# Design review: a minibinder for nucleoid-associated protein HA039_15255

The target is nucleoid-associated protein HA039_15255 from Streptomyces liangshanensis.

Target sequence: MSQLLQQAQQMQAGLLAAQRELTELAIEGSAGGGAVRVTVDGALQLKHVFIAPEAADPNDTEHLARLILTATENARASARETATSALLPAIADTLTHGIRQHLDPRHPNAAQRPRPTPE

Starting binder: DDDENKELLEIAVDEASLLLRLARTLLAAADDDEDREEWRKIMRRAAATEKRAERADEDDIESIFKIFNEAKDLIEKVIEVLEKVEKKRR

All structures and binding effects here are computed predictions, not experimental findings.

## Round 1: Ile79Leu

Ile79, in the binder's third helix, rested against target Leu95 and Arg100. The predicted consequence of Ile79Leu was preserved binding, and the starting design remained the current lead. Leucine kept Leu95 and reached target Ala92 in place of Arg100, apparently an even trade between similarly sized hydrophobic side chains.

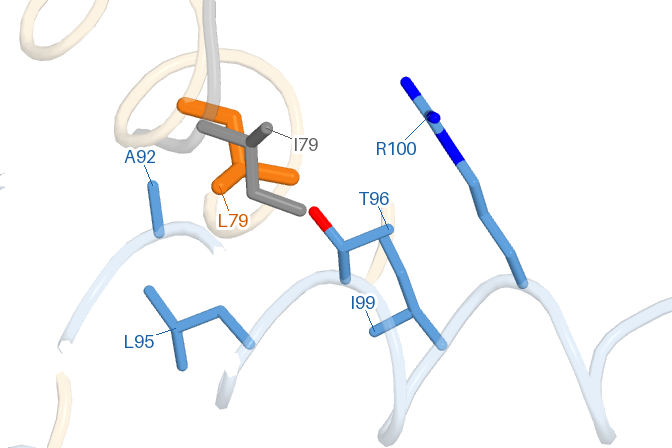
Ile79Leu near target Ala92, Leu95 and Arg100, with the old side chain gray, the new one orange and target residues blue. Dashes in these pictures mark polar contacts in a single prediction; the text counts only contacts that most of the models share.

## Round 2: Arg21Phe

Arg21, in the binder's first helix, only grazed target Gln19. Given Arg21Phe, the model expected improved binding, and this variant became the current lead. The ring lay against target Gln19 and Ala43, while binder Leu18 gained target Gln19 and binder Leu22 gained target Ala18. A rigid, nonpolar ring probably covered this patch better than a flexible, charged chain.

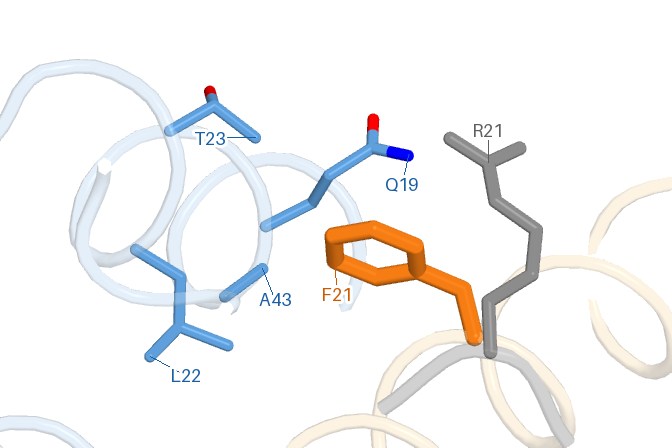
Arg21Phe beside target Gln19, Leu22, Thr23 and Ala43.

## Round 3: Ala29Leu

Ala29, at the end of the binder's first helix, scarcely reached target Arg80, Ala83 and Thr84. Tighter binding was computed for Ala29Leu, which was carried forward. Leucine nestled against target Leu44, Ala79 and Ala83, although binder Leu22 lost target Ala18. The longer side chain likely filled hydrophobic space that a methyl group had left open.

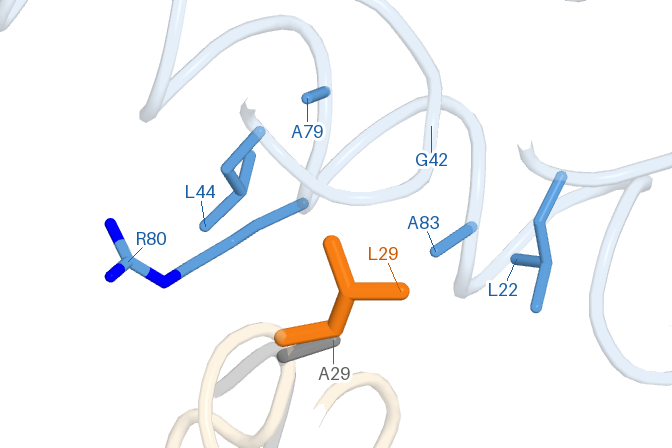
Ala29Leu among target Leu44, Ala79, Arg80 and Ala83.

## Round 4: Asp33Pro

Asp33, in the binder's second helix, had no consistent contact with the target. With Asp33Pro, the target was predicted to find the binder an essentially unchanged partner, so the current lead stood. Proline made no lasting contact either, suggesting that this position lay outside the interface.

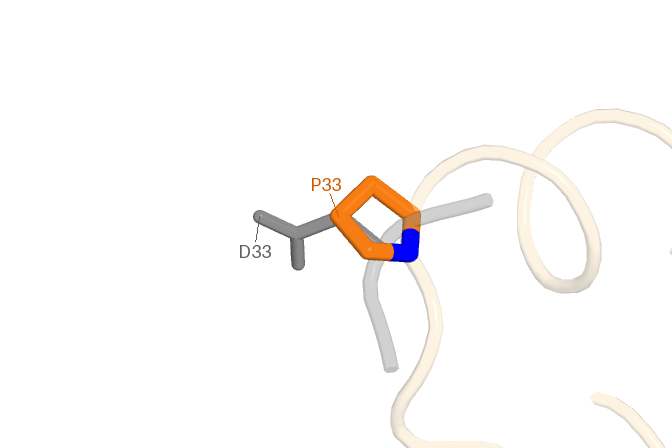
Asp33Pro, with no target residue close enough to be drawn.

## Round 5: Glu4Leu, Leu18Asn and Leu22Tyr

In the binder's first helix, Glu4 touched target Leu5, Leu18 lay against target Leu15, Leu16 and Gln19, and Leu22 brushed target Leu15, Leu22, Ile91 and Leu95. Modeling suggested that the three mutations together cost the binder a great deal of affinity, and they were dropped.

Leu4 added target Met1. Tyr22 contacted target Leu15, Ala18, Gln19 and Leu22, hydrogen-bonding to the backbone of Leu15 and Gln19, but Asn18 kept only Leu15. A polar amide may have suited the leucine-rich surface poorly, or tyrosine may have crowded it; neither was tested alone.

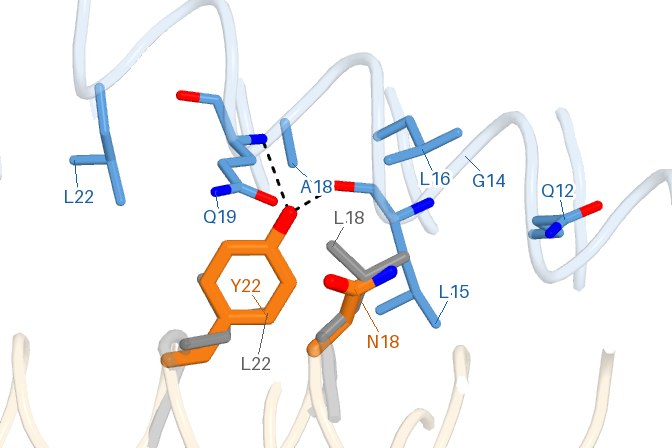
Leu22Tyr and Leu18Asn near target Leu15, Leu16, Ala18, Gln19 and Leu22.

## Round 6: Glu15Asn

Glu15, midway along the binder's first helix, contacted target Met11, Gln12 and Leu15 and hydrogen-bonded to the Gln12 backbone. Binding was predicted to stay about the same with Glu15Asn, which was not adopted here. Asparagine gave up Met11 and moved the hydrogen bond to the backbone of target Ala8, so the negative charge seemed dispensable.

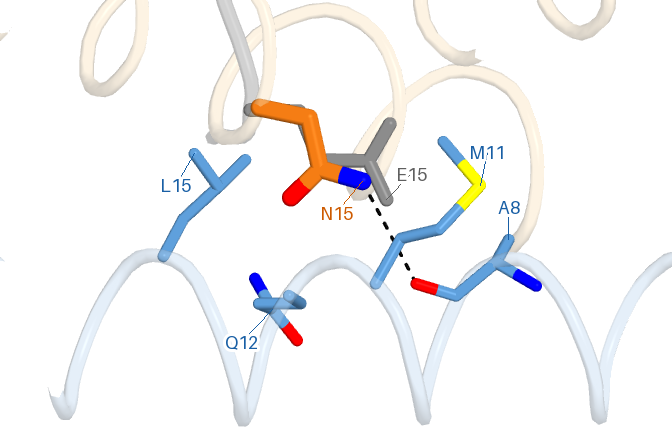
Glu15Asn beside target Ala8, Met11, Gln12 and Leu15.

## Round 7: Glu4Asp, Glu15Asn and Ile79Tyr

In the current lead, Glu4 touched target Leu5, Glu15 met target Met11, Gln12 and Leu15, and Ile79 sat against target Leu95 and Thr96. The predicted consequence of the three mutations was strengthened binding, and all were carried forward.

Tyr79 spread across target Leu88, Ile91, Ala92 and Leu95, displacing binder Leu82 from Ile91 and Ala92. Asp4 made only glancing contact, and Asn15 kept its three neighbors without a hydrogen bond. Elsewhere, binder Leu26 reached target Leu87, and the backbone of binder Ala30 bonded to target Arg76. Since Glu15Asn alone had been neutral, broader hydrophobic coverage by tyrosine was a plausible explanation, though its effect was never isolated.

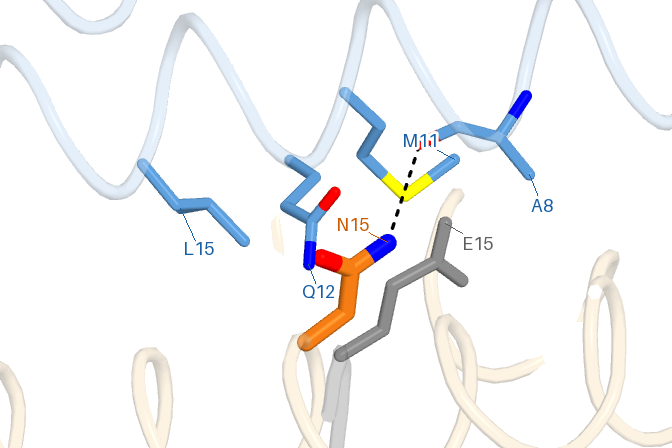
Glu15Asn, one of this round's three mutations, with target Ala8, Met11, Gln12 and Leu15.

## Round 8: Phe21Thr, Phe65Gln and Ile75Ala

Binder Phe21 covered target Gln19 and Ala43. In the third helix, Phe65 touched target Leu4, and Ile75 sat among target Met11, Leu15, Thr94 and Leu95. Given these three mutations, the model expected diminished binding, and the current lead was kept.

Gln65 still reached Leu4, but Thr21 and Ala75 made only faint contact, and the neighboring contacts first gained with Phe21 disappeared. Shrinking positions 21 and 75 probably left nonpolar surface uncovered, although the loss could not be divided among the mutations.

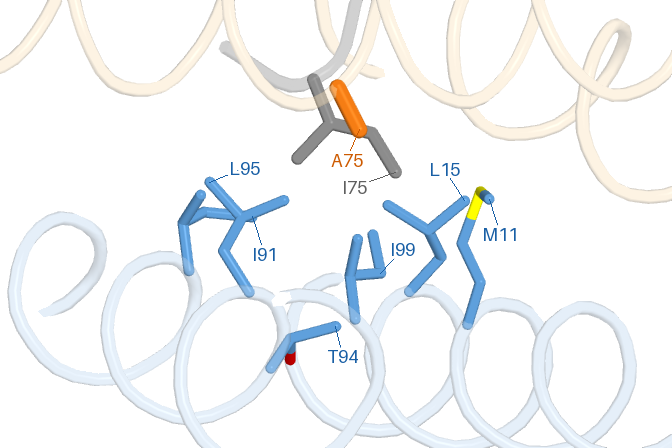
Ile75Ala among target Met11, Leu15, Ile91, Thr94 and Leu95.

## Round 9: Glu7Gln

Glu7, early in the binder's first helix, leaned on target Leu5 and hydrogen-bonded to target Gln9. Essentially unaltered binding was computed for Glu7Gln, and it was set aside. Glutamine kept Leu5 but lost the hydrogen bond, which probably contributed little because water competes for such exposed polar groups.

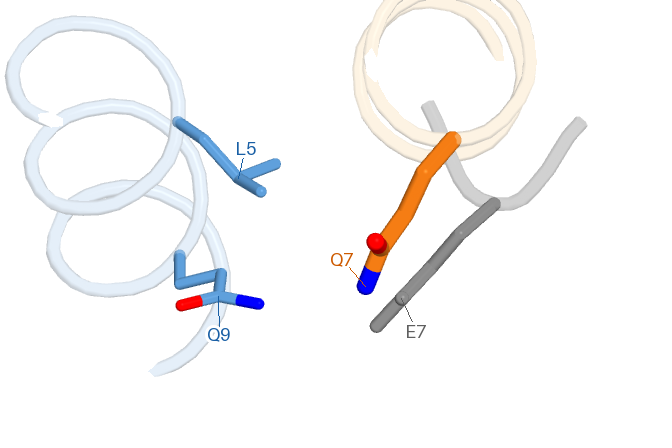
Glu7Gln next to target Leu5 and Gln9.

## Round 10: Glu86Pro

Glu86, late in the binder's third helix, rested on target Leu88. With Glu86Pro, the target was predicted to find the binder a looser partner, so the mutation was discarded. Proline only skimmed target Thr84 and Pro89, and binder Leu82 lost target Leu87. Lacking a backbone amide hydrogen, proline may have distorted the helix where it met these leucines.

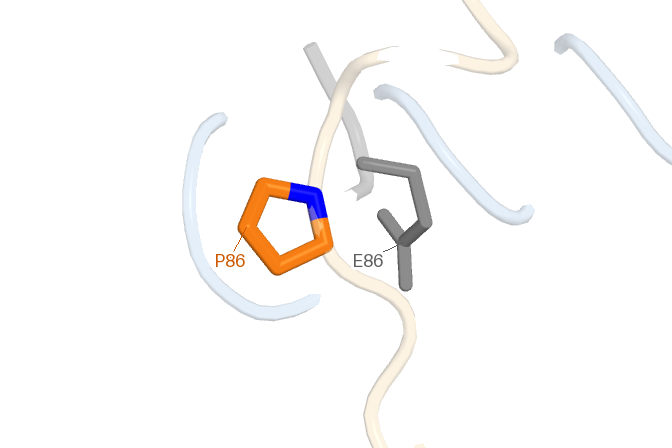
Glu86Pro, with the old binder laid onto the new pose and no target residue close enough to be drawn.

## Round 11: Asn5Met, Glu7Gln and Ala28Asn

Along the binder's first helix, Asn5 grazed target Met1, Glu7 contacted target Leu5 and Gln9, and the Ala28 backbone hydrogen-bonded to target Arg76. Modeling suggested that the binder retained its affinity with these mutations, and the current lead stayed. Met5 settled against target Met1 as binder Ile61 lost it, perhaps an even exchange. Gln7 again lacked the Gln9 bond, while Asn28 kept the bond to Arg76.

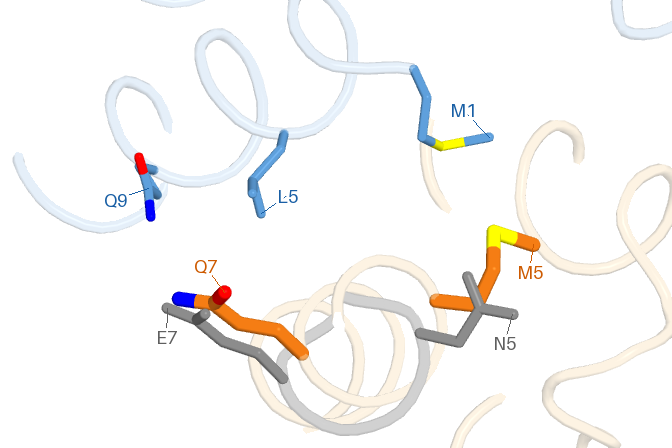
Glu7Gln and Asn5Met near target Met1, Leu5 and Gln9.

## Round 12: Ala28Asn

Binder Ala28, which met target Arg76 through its backbone, was next mutated alone. Binding was predicted to remain about the same with Ala28Asn, and it was not adopted. The bond survived, as might be expected of a main-chain interaction. Binder Ala30 lost its own bond to Arg76, apparently at little cost.

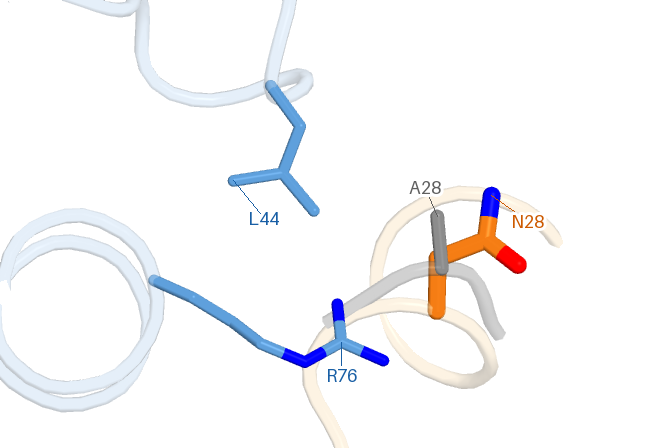
Ala28Asn beside target Leu44 and Arg76.

## Round 13: Phe65Lys

Binder Phe65 lay against Leu4, near the target's N-terminus. The predicted consequence of Phe65Lys was preserved binding, leaving the current lead in place. Lysine hardly reached Leu4, while binder Leu82 regained target Ile91. The aromatic contact seemed peripheral, which also made Phe65Gln a less likely cause of the loss in round 8.

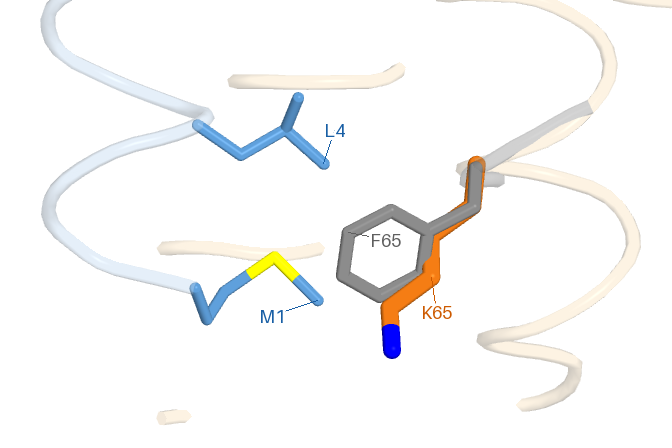
Phe65Lys near target Met1 and Leu4.

## Round 14: Ile61Val

Ile61, early in the binder's third helix, touched target Met1. Given Ile61Val, the model expected largely unaltered binding, and the current lead was retained. The shorter valine had no persistent target contact, suggesting that covering this terminal methionine from position 61 was worth little.

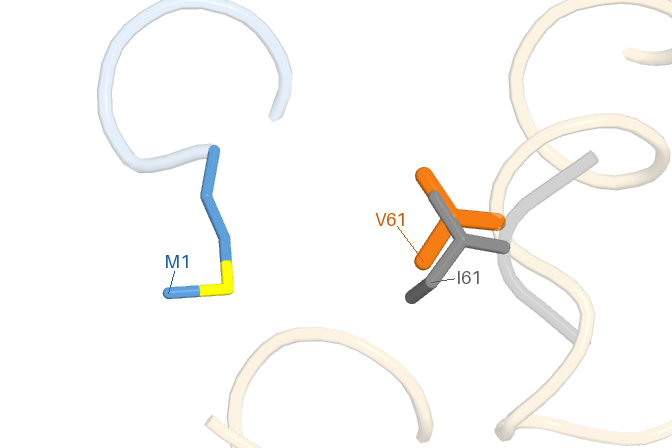
Ile61Val with target Met1.

## Round 15: Leu8Ile, Ala71Val and Lys72Val

Leu8, in the binder's first helix, contacted target Met1, Leu4 and Leu5. In the third, Ala71 brushed target Met11 and Lys72 lay against target Ile99. Similar binding was computed for the triple mutant, which was not carried forward. Ile8 kept all three partners, Val71 still only brushed Met11, and Val72 traded Ile99 for Met11. The mutations seemed to rearrange hydrophobic contact without extending it.

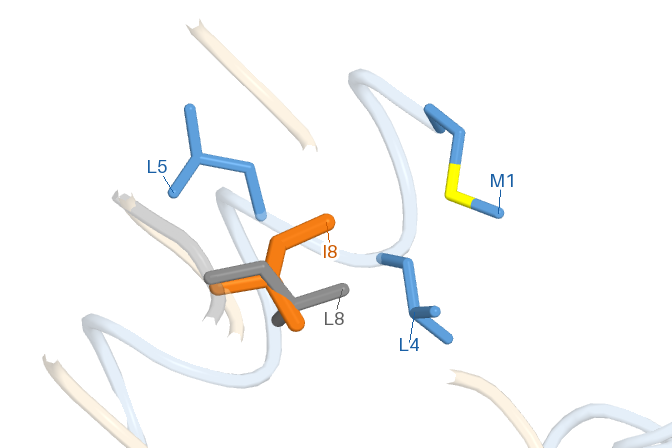
Leu8Ile with target Met1, Leu4 and Leu5, the old binder laid onto the new pose.

## Round 16: Leu8Ile, Ala28Asp and Arg89Met

Binder Leu8 contacted target Met1, Leu4 and Leu5, the Ala28 backbone bonded to target Arg76, and Arg89, in the binder's tail, touched target Glu81. With all three mutations, the target was predicted to find the binder a looser partner, and they were dropped.

Ile8 lost Met1, Met89 moved to target Thr84, and Asp28 lost the Arg76 bond. Binder Leu26 and Asp31 also parted from target Leu87 and Arg80, respectively. Because Leu8Ile had been tolerated in round 15, suspicion fell on an unsettled helix end around Asp28 or the removal of a positive charge near Glu81, but neither was isolated.

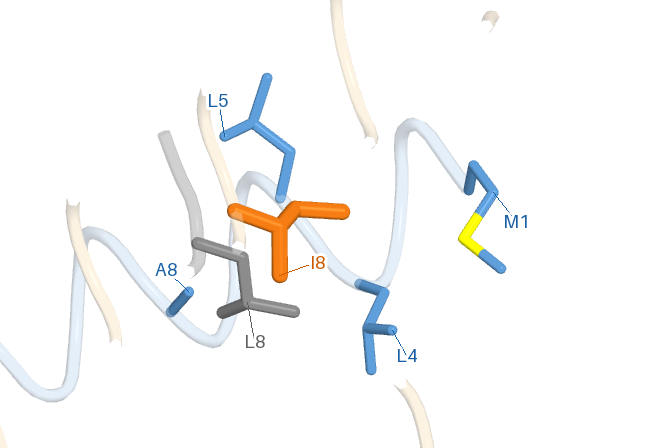
Leu8Ile near target Met1, Leu4, Leu5 and Ala8.

## Round 17: Phe65Ile, Lys72Leu and Glu83Lys

In the binder's third helix, Phe65 touched target Leu4, Lys72 touched target Ile99, and Glu83 grazed target Leu88. Modeling suggested that the binder kept its affinity with these mutations, and the current lead stood. All three new side chains made only slight contact, Leu72 with target Met11, Leu95 and Ile99. These positions probably sat at the rim, where even a charge reversal mattered little.

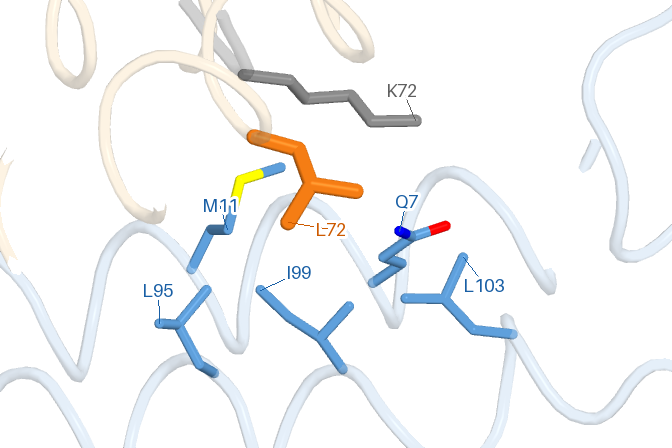
Lys72Leu near target Met11, Leu95 and Ile99.

## The final design and what the target favors

The best design came from round 7 and carried Glu4Asp, Glu15Asn, Arg21Phe, Ala29Leu and Ile79Tyr. It was predicted to bind far better than the starting design, with a confidently modeled interface.

Final binder: DDDDNKELLEIAVDNASLLLFLARTLLALADDDEDREEWRKIMRRAAATEKRAERADEDDIESIFKIFNEAKDLIEKVYEVLEKVEKKRR

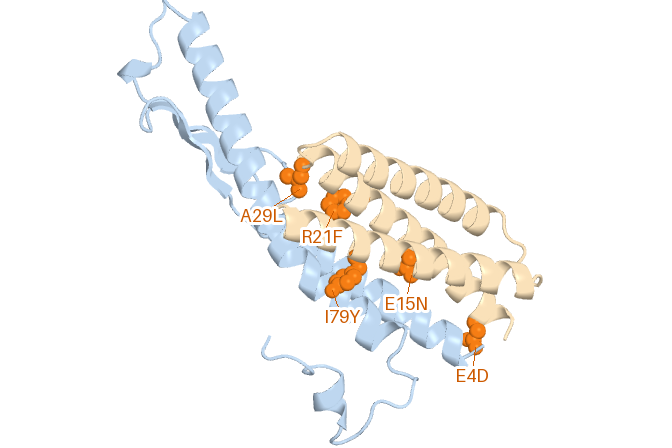
The final complex, with the target pale blue, the binder pale orange and side chains that differ from the start as orange spheres.

The predictions favored broad hydrophobic coverage by the binder's first and third helices. The clearest preferences were an aromatic ring at binder position 21, over target Gln19 and Ala43, and a leucine at 29, against target Leu44 and Ala79. Evidence from combined mutations also favored tyrosine at 79, across the target's Leu88 to Leu95 patch, and sizable aliphatic side chains at 18 and 75, both meeting target Leu15. Binder position 15 accepted either glutamate or asparagine, and positions 7, 33, 61, 65 and 72 tolerated the substitutions tried.

The predictions disfavored proline at binder position 86 and, less certainly because they came in combinations, small or polar residues at 18, 21 and 75, tyrosine at 22, and aspartate at 28 with methionine at 89. Overall, they favored filling the target's nonpolar patches from intact helices over adjusting contacts at the rim.